# Refining a nanobody against a flavin reductase-like protein

The surface this nanobody covers is a patchwork of loops, strand and helix, where aromatic side chains lie among charged groups and accessible backbone. It belongs to the target, a bacterial flavin reductase-like domain-containing protein.

Target sequence: MTRLEIPFDKFSLPVFKSWGSDWFLLTSGDTKTGHYNTMTVAWGSFGVMWQKPFAMVVVRPGRHTYSFMEKYNSFTLSAFGKEQRKALNFCGSKSGRDIDKIKESGITPAPSLKIDAPGFDEAELIIECSKMYYDDFKPGKFLDDSIGRNYPDKDYHRIYFGEIVSISGVEKYIEAEKEK

Starting nanobody: QVQLQESGGGLVQAGGSLRLSCAASGRTISLKVMGWYRQAPGKEREFVATINSNDYTFYADSVKGRFTISRDNAKNTVYLQMNSLKPEDTAVYYCAAWLGPPSDGEFSEGLVDYWGQGTQVTVSS

The predicted pose of the binder on its target:
């Protein structure tokens, strides 16, 4: 997959479709040691905070990737085209976390440009992040009553903010130049 | 609110076919995933199949190749075509729906937003 380095102010994507329907792979670990883990994520955001472009993701403590997010200082968010998305779509079984999702998807881990966590050769978009801040959702602060329904086992997500340090992607993720 | 109503269950001989339907009504515009679970007497409810908003499907290993999930967005209806039925497919089949995307790549039974009332499928030998 040939990707272009994208300047932060030229990065563009349909935010609700990308997060809520197409999803990303969240990957943390270290490519050099081969110690990394990945999971599909659909909740998150992009923006500017602390004068830096950021990605925010959330991870439940029971996910295998959680321990990698805790141990390592970086993570990637990867988006894929239609062919790889079919391979990465959810399995609803209780044993889904025991399946090697990477082997089943046919995607290839590859070194990132700026961070230790791997990207994937087949990704259409790779966002490289360095962790800045974390927190936990606190149920006493849920102002919308429906939020608590996501936590029947009180397994509140840990919130991770990462500074975006590199974006590489295919042309559809690059804002078209405006006429002067 | 969303209501789910299953139909199409019944008695069928082994090797036969049935088609289940699940009609969703109410505020259905945001349904991202719908699916089917089943529960045999004395057993835990188990996953059967899901279909997401991009029409991608997932199946339990025990039903792959025999069952097909599909949907009709105009009718807010999800179907489960069950072929080559076996006595071990005997169960109450429940429709399940998630209003928004789950946070990650796993659809947990505990995170289902709406359940149907269930429809009995009985496969005789």
């Amino acid at each position: 997959m040939t990707r272009l380095e994208i300047p932060f102010d030229k990065f563009s994507l349909p935010v609700f479709k990308s997060w809520g329907s197409d999803w990303f792979l969240l990957t943390s670990g270290d490519t050099k040691t081969g110690h990394y883990n990945t999971m599909t994520v659909a909740w998150g955001s992009f923006g500017v905070m602390w004068q830096k472009p950021f990605a925010m993701v959330v991870v439940r403590p029971g996910r295998h990737t959680y321990s990698f997010m805790e141990k390592y200082n970086s993570f990637t968010l990867s988006a894929f085209g239609k062919e790889q998305r079919k391979a990465l779509n959810f399995c609803g079984s209780k044993s889904g976390r025991d399946i090697d999702k990477i082997k089943e998807s046919g995607i290839t881990p590859a070194p990132s440009l700026k961070i230790d966590a791997p990207g994937f050769d087949e990704a259409e978009l790779i966002i490289e992040c360095s962790k800045m801040y974390y927190d936990d959702f606190k149920p006493g602060k849920f102002l919308d009553d429906s939020i608590g329904r996501n936590y029947p086992d009180k397994d509140y997500h840990r919130i991770y903010f990462g500074e975006i340090v590199s974006i590489s992607g295919v042309e559809k993720y690059i804002e078209a130049e405006k006429e002067k | 609110q969303v209501q789910l109503q299953e139909s199409g269950g019944g008695l069928v001989q082994a090797g036969g076919s049935l088609r289940l339907s699940c009609a969703a009504s109410g505020r259905t515009i945001s349904l991202k995933v719908m699916g089917w679970y089943r529960q045999a007497p004395g057993k835990e409810r188990e996953f059967v199949a899901t279909i997401n908003s991009n029409d991608y499907t997932f199946y339990a290993d025990s039903v792959k190749g025999r069952f097909t999930i599909s949907r009709d967005n105009a009718k807010n209806t999800v179907y489960l075509q069950m072929n080559s039925l076996k006595p071990e497919d005997t169960a109450v089949y429940y429709c399940a729906a998630w209003l928004g995307p789950p946070s990650d790549g796993e659809f947990s039974e505990g995170l289902v937003d709406y359940w149907g009332q269930g429809t009995q499928v009985t496969v005789s030998s």

Numbering runs sequentially along each chain, without an antibody scheme. At the start, the binder's CDR2 loop rests Y56 against target R85, and F58 against target N89 and F90. Its CDR3 loop forms backbone hydrogen bonds with target T40 and A42, and binder D104 pairs with target R63.

All structures and effects on binding described here are computed, and none has been tested by experiment.

## Step 1: L111→F

With L111→F in place, the target is predicted to be engaged less well than by the starting design. In CDR3, the leucine lies against target N150 and P152. Phenylalanine is also hydrophobic, but its rigid ring may be too bulky here. The variant cannot be placed reliably, so its contacts are unknown, and leucine stays.

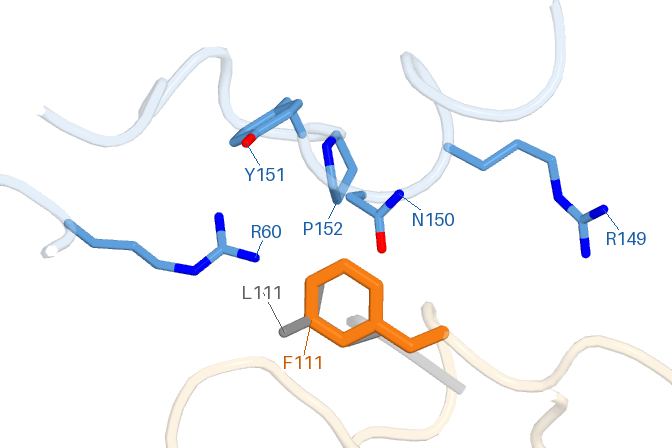
Binder L111→F near target N150 and P152, with the old side chain gray, the new one orange and target residues blue. Dashes in these pictures mark polar contacts in a single prediction; a bond that most other predictions lack is treated as absent in the text.

## Step 2: N52→F

With N52→F, predicted binding weakens. This CDR2 asparagine only grazes target W23. A phenyl ring could in principle stack on tryptophan, but no dependable complex emerges, perhaps because there is too little room. Asparagine is retained.

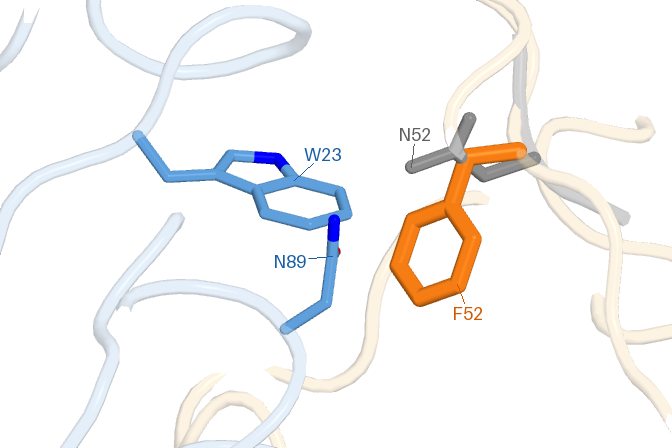
Binder N52→F with target W23 and N89.

## Step 3: N54→S/S103→V

The pair N54→S/S103→V seems unfavorable to modeled binding and is dropped. Binder N54, in CDR2, brushes target S21 and D22. Binder S103, in CDR3, is more involved: it shares a backbone hydrogen bond with target A42, nestles against target W43 and H157, and hydrogen-bonds to that histidine. Valine lacks serine's hydroxyl, but with two replacements and an uncertain structure, neither can be blamed alone.

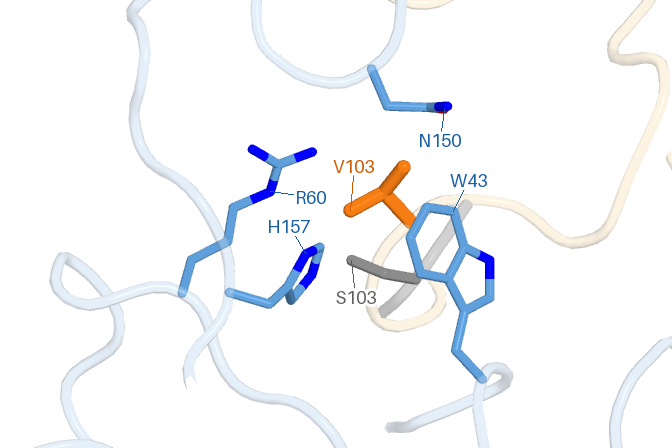
Binder S103→V with target W43, R60 and H157.

## Step 4: S103→D

Computationally, the binder carrying S103→D binds less favorably than the best design so far, which is still the starting one. Aspartate can accept hydrogen bonds, yet the variant finds no convincing placement. Serine's fit against target W43 and H157 may require small size as well as polarity.

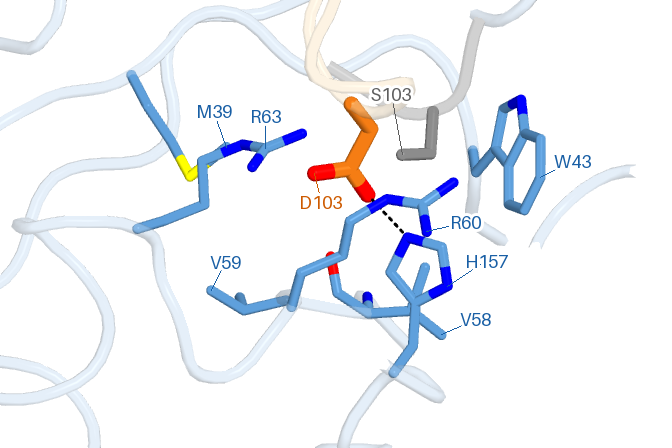
Binder S103→D with target W43, R60, R63 and H157.

## Step 5: T57→L/E106→Y

The predicted effect of T57→L/E106→Y on binding is an improvement, and both replacements are carried forward. CDR2 position 57 makes no lasting target contact before or after. In CDR3, the glutamate only skims target R63 and F90, whereas tyrosine settles against target G92 and S93. A flat ring plausibly suits these small loop residues, although a contribution from the leucine cannot be excluded.

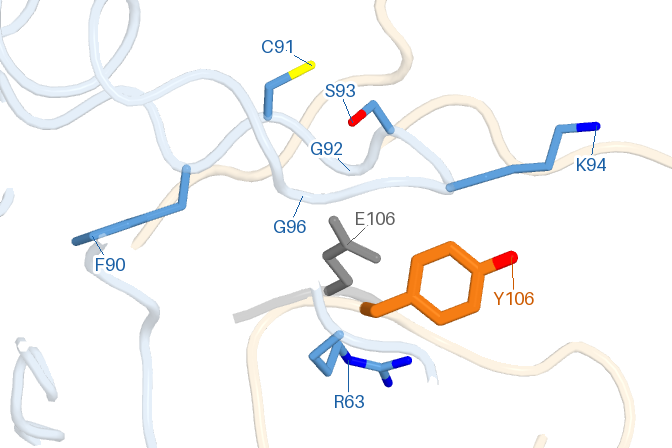
Binder E106→Y with target R63, F90, G92 and S93.

## Step 6: D55→E

With D55→E in place, the target is predicted to be engaged better than by the best design so far. The CDR2 aspartate has no consistent partner, but glutamate lies along target K86 and forms a salt bridge with it. The charge is unchanged, so the extra methylene probably supplies the necessary reach. Neighboring binder Y56 also gains contact with target L88. The replacement is kept.

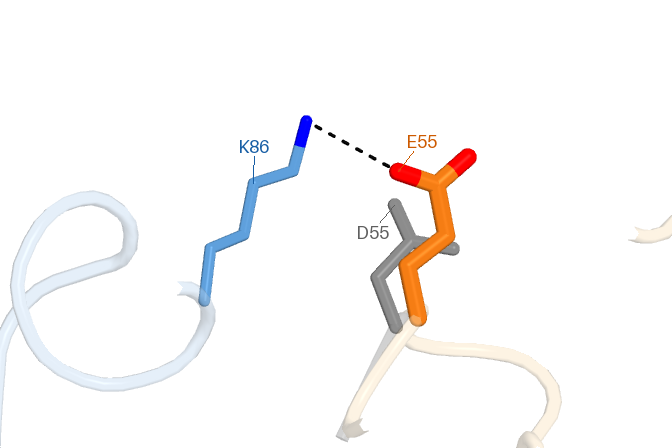
Binder D55→E with target K86.

## Step 7: Y56→W

With Y56→W, predicted binding improves greatly. The CDR2 tyrosine contacts target W23, R85 and L88. Tryptophan keeps these partners, extends to target L25, T40, F80 and F90, and hydrogen-bonds to the backbone of target D22. Its larger ring system appears to fill a mostly hydrophobic pocket more completely while offering an NH donor.

Hydrogen bonds also appear elsewhere, from binder K32 and N52 to target S21 and from binder framework residue K64 to the backbone of target N89. This variant becomes the best design so far.

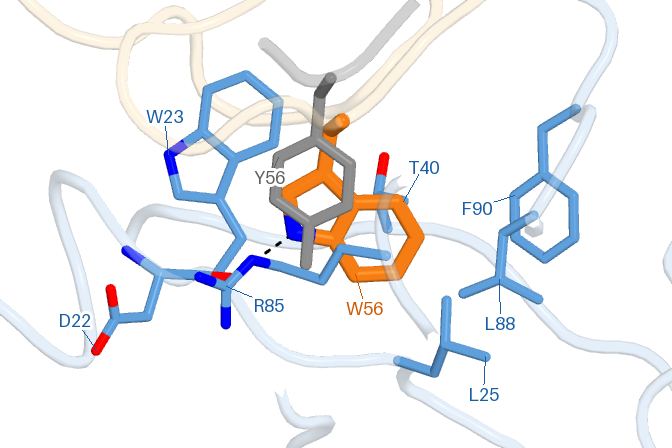
Binder Y56→W among target D22, W23, L25, T40, R85, L88 and F90.

## Step 8: N52→R

Placed in the best design so far, N52→R seems highly unfavorable to modeled binding. The asparagine now hydrogen-bonds to the backbone of target S21 and leans on target W23. Arginine, like phenylalanine earlier, leaves the complex unresolved, suggesting that long or bulky side chains do not fit. It is discarded.

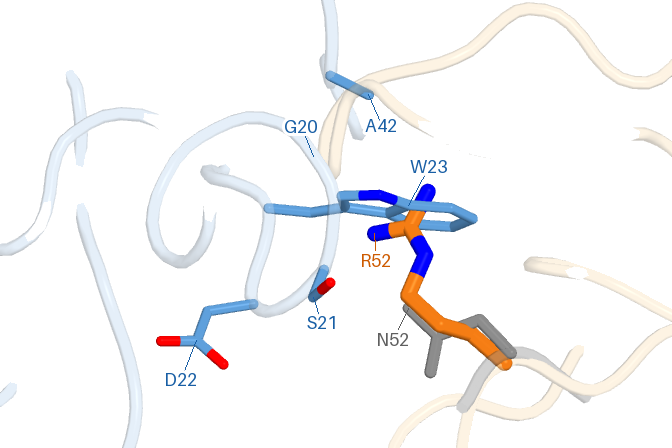
Binder N52→R, laid onto the earlier design's pose, with target S21, D22 and W23.

## Step 9: L57→W/S103→F

The binder carrying L57→W/S103→F is computed to bind far less favorably than the best design so far, and is set aside. Binder L57 has only glancing contacts, including target K86 and F90, while binder S103 remains bonded to target A42 and H157. Either new ring could crowd the interface, and there is no trustworthy structure to tell which.

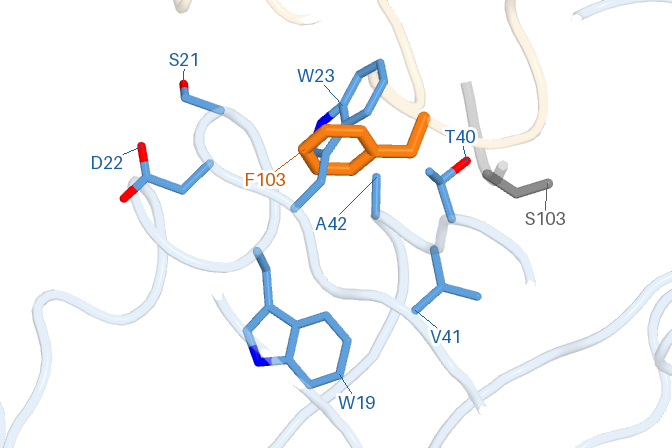
Binder S103→F, laid onto the earlier design's pose, with target W23, T40 and A42.

## Step 10: L111→Y

The expected effect of L111→Y on binding is a large reduction. Tyrosine preserves leucine's contacts with target N150 and P152 and adds hydrogen bonds to target R60 and D155. However, binder K32 loses its hydrogen bond to target S21, and binder K64 loses a salt bridge to target E104. An aromatic ring here may shift the whole binder, which would also fit the phenylalanine result. Leucine stays despite the local gains.

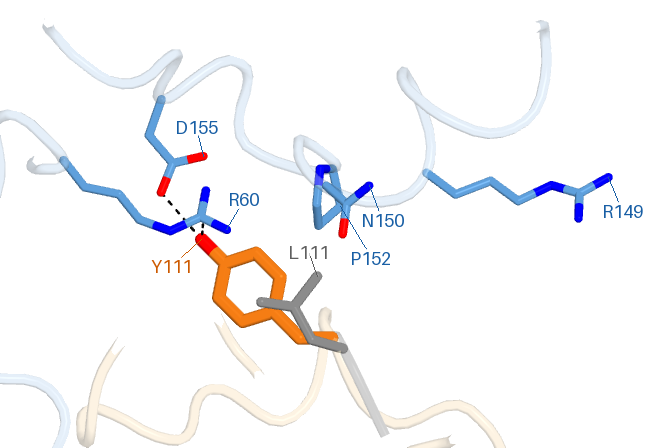
Binder L111→Y with target R60, N150, P152 and D155.

## Step 11: K32→T/S53→E

With K32→T/S53→E in place, predicted engagement is much poorer than for the best design so far. In CDR1, the shorter threonine gives up lysine's hydrogen bond to target S21. In CDR2, glutamate bonds to that same residue, which binder S53 only brushed. Meanwhile, binder N54 loses its backbone hydrogen bond to target R85, and binder W56 and F58 lose touch with target T40. One or both replacements may unseat CDR2, and neither is kept.

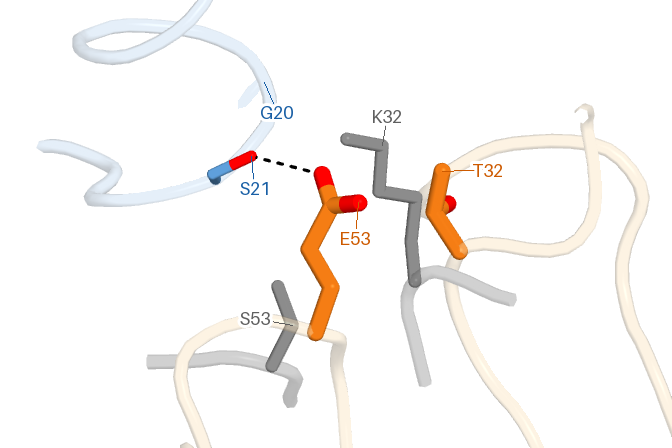
Binder K32→T/S53→E with target G20 and S21.

## Step 12: E55→D/G105→P

With E55→D/G105→P, modeled binding weakens sharply, and the pair is rejected. Aspartate undoes the lengthening that brought a salt bridge to target K86. In CDR3, proline restricts the backbone and removes its NH just where glycine hydrogen-bonds to target T40. Both are plausible costs, but the variant's position on the target is too uncertain to confirm either.

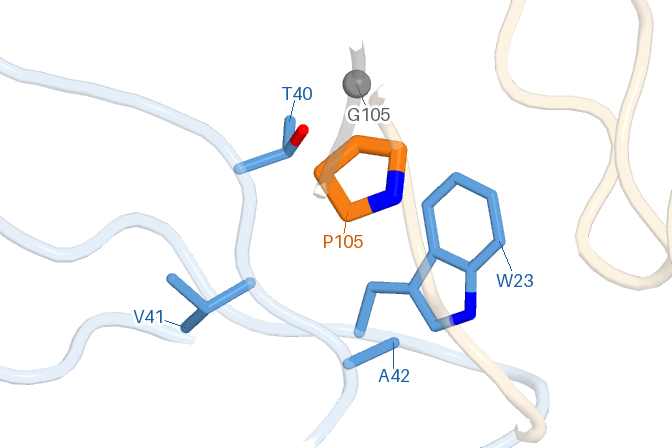
Binder G105→P, laid onto the earlier design's pose, with target W23, T40 and A42.

## Step 13: E55→R/W56→F

The combination E55→R/W56→F appears strongly unfavorable to predicted binding and is not retained. No reliable complex results, so the explanation rests on chemistry. Arginine puts a positive charge where glutamate paired with target K86. Phenylalanine offers less surface than tryptophan and has no side-chain donor for the backbone of target D22. Their separate effects are unknown.

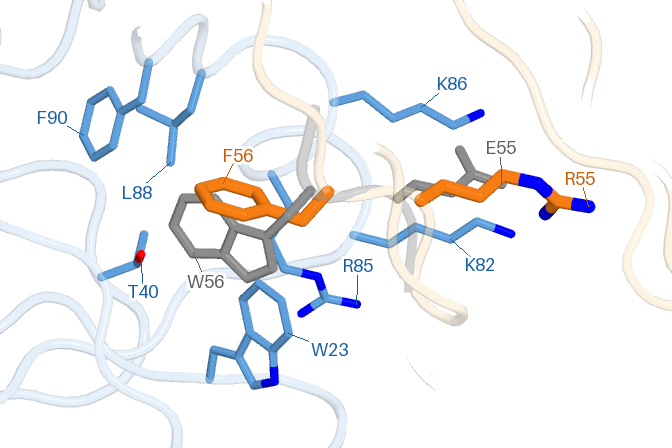
Binder E55→R/W56→F, laid onto the earlier design's pose, with target W23, K86, L88 and F90.

## Step 14: P101→E/G105→V

Computationally, the binder carrying P101→E/G105→V binds far worse than the best design so far. The CDR3 proline sits against target G20 and W23, and its backbone hydrogen-bonds to target W43. Glutamate could loosen the loop, while valine could crowd the approach that glycine makes to target T40. The new contacts cannot be established, and both original residues stay.

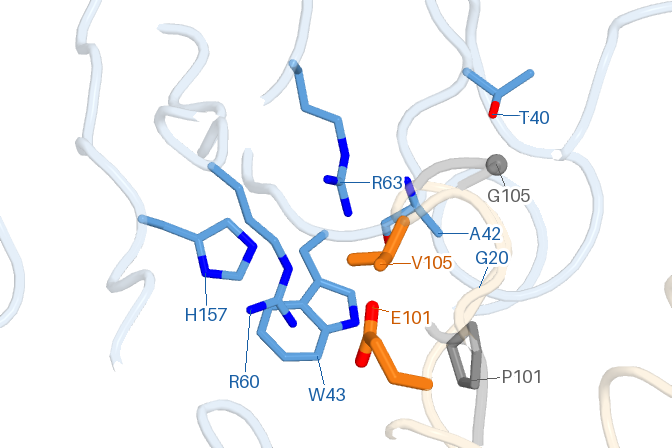
Binder P101→E/G105→V, laid onto the earlier design's pose, with target G20, T40 and W43.

## Step 15: Y106→W

Judged against the best design so far, Y106→W brings a large reduction in predicted binding. By now the tyrosine lies against target M39, R63, K94 and G96 and hydrogen-bonds to target K101. Of these partners, tryptophan keeps only R63. Binder F47 and F107 also lose their links to target G92, as does binder K64 its salt bridge to target E104. Tyrosine's shape and hydroxyl seem to matter more than ring size, and it remains.

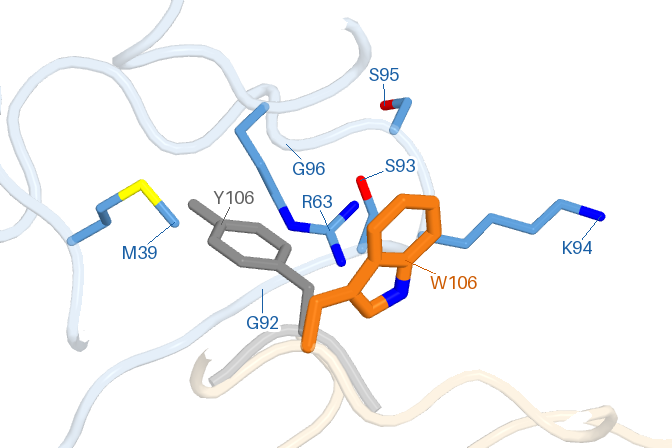
Binder Y106→W with target M39, R63, G92, K94 and G96.

## Step 16: P102→S

With P102→S in place, the target is expected to be engaged much less well than by the best design so far. Both residues make only faint contact from CDR3, including with target A42 and W43, so direct interactions do not explain the result.

Elsewhere, binder P101 gains contact with target A42, and binder L111 with target R149. The backbone hydrogen bond to target T40 passes from binder G105 to binder D104, while binder K32 and K64 lose their hydrogen bonds to target S21 and N89. Proline probably holds the loop in shape, and is retained.

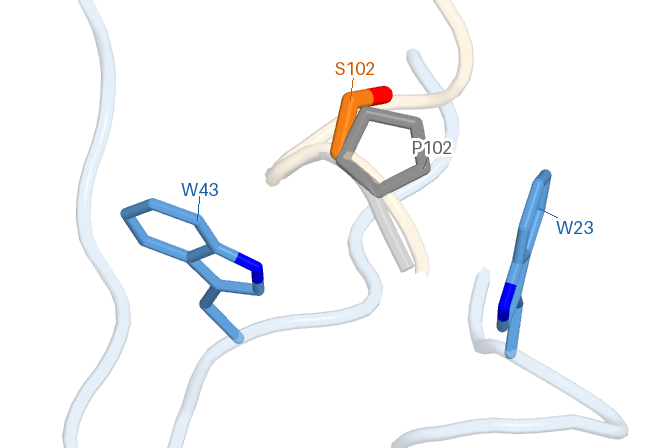
Binder P102→S with target W23 and W43.

## Step 17: S103→W

With S103→W, computed binding falls steeply. The variant has no well-defined placement, and the indole is probably too large for the space serine occupies beside target W43 and H157. Serine stays.

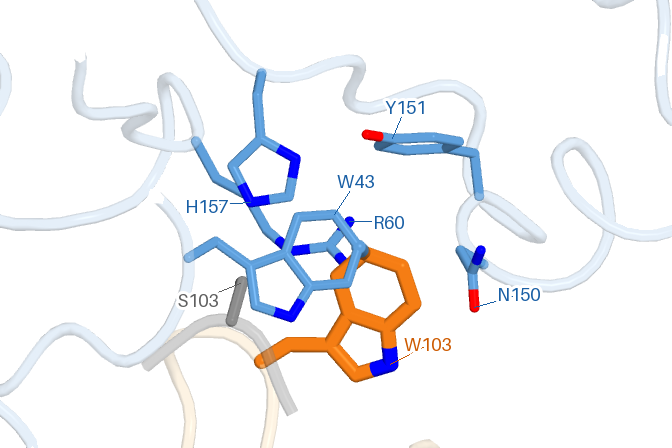
Binder S103→W with target W43, R60 and H157.

## Step 18: S103→Y

In the best design so far, S103→Y seems very unfavorable to predicted binding and is not adopted. Tyrosine has a hydroxyl, but holds it much farther from the backbone, so it is unlikely to reproduce serine's bond to target H157. Its actual contacts remain undetermined.

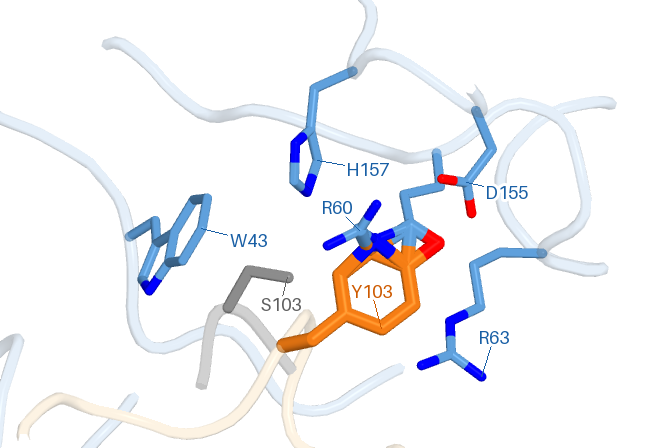
Binder S103→Y with target W43, D155 and H157.

## What this target wants from a binder

The best design overall comes from step 7. It carries D55→E/Y56→W/T57→L/E106→Y and is predicted to bind far better than the starting nanobody, with moderate confidence in the modeled interface.

Final nanobody: QVQLQESGGGLVQAGGSLRLSCAASGRTISLKVMGWYRQAPGKEREFVATINSNEWLFYADSVKGRFTISRDNAKNTVYLQMNSLKPEDTAVYYCAAWLGPPSDGYFSEGLVDYWGQGTQVTVSS

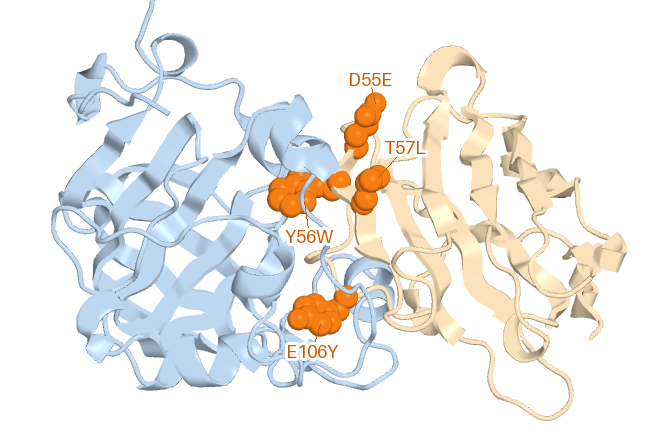
The whole final complex, with the target pale blue, the binder pale orange and side chains that differ from the start as orange spheres.

In CDR2, the predictions favor tryptophan at position 56, filling the pocket around target W23, L25, F80, L88 and F90. They also favor glutamate at binder position 55, long enough to reach target K86, and a compact asparagine at 52 beside target S21. Binder L57 has no demonstrated benefit of its own.

In CDR3, they favor proline at 102, a small serine at 103, tyrosine at 106 and leucine at 111. Binder P101 and G105 supply backbone hydrogen bonds but are replaced only in pairs, and binder D104, which pairs with target R63, is never varied.

The predictions argue against larger side chains at binder positions 52 and 103, tryptophan at 106, and phenylalanine or tyrosine at 111. Added size appears to help only where the target has room, and a new local contact is worth little if it disturbs the rest of the interface.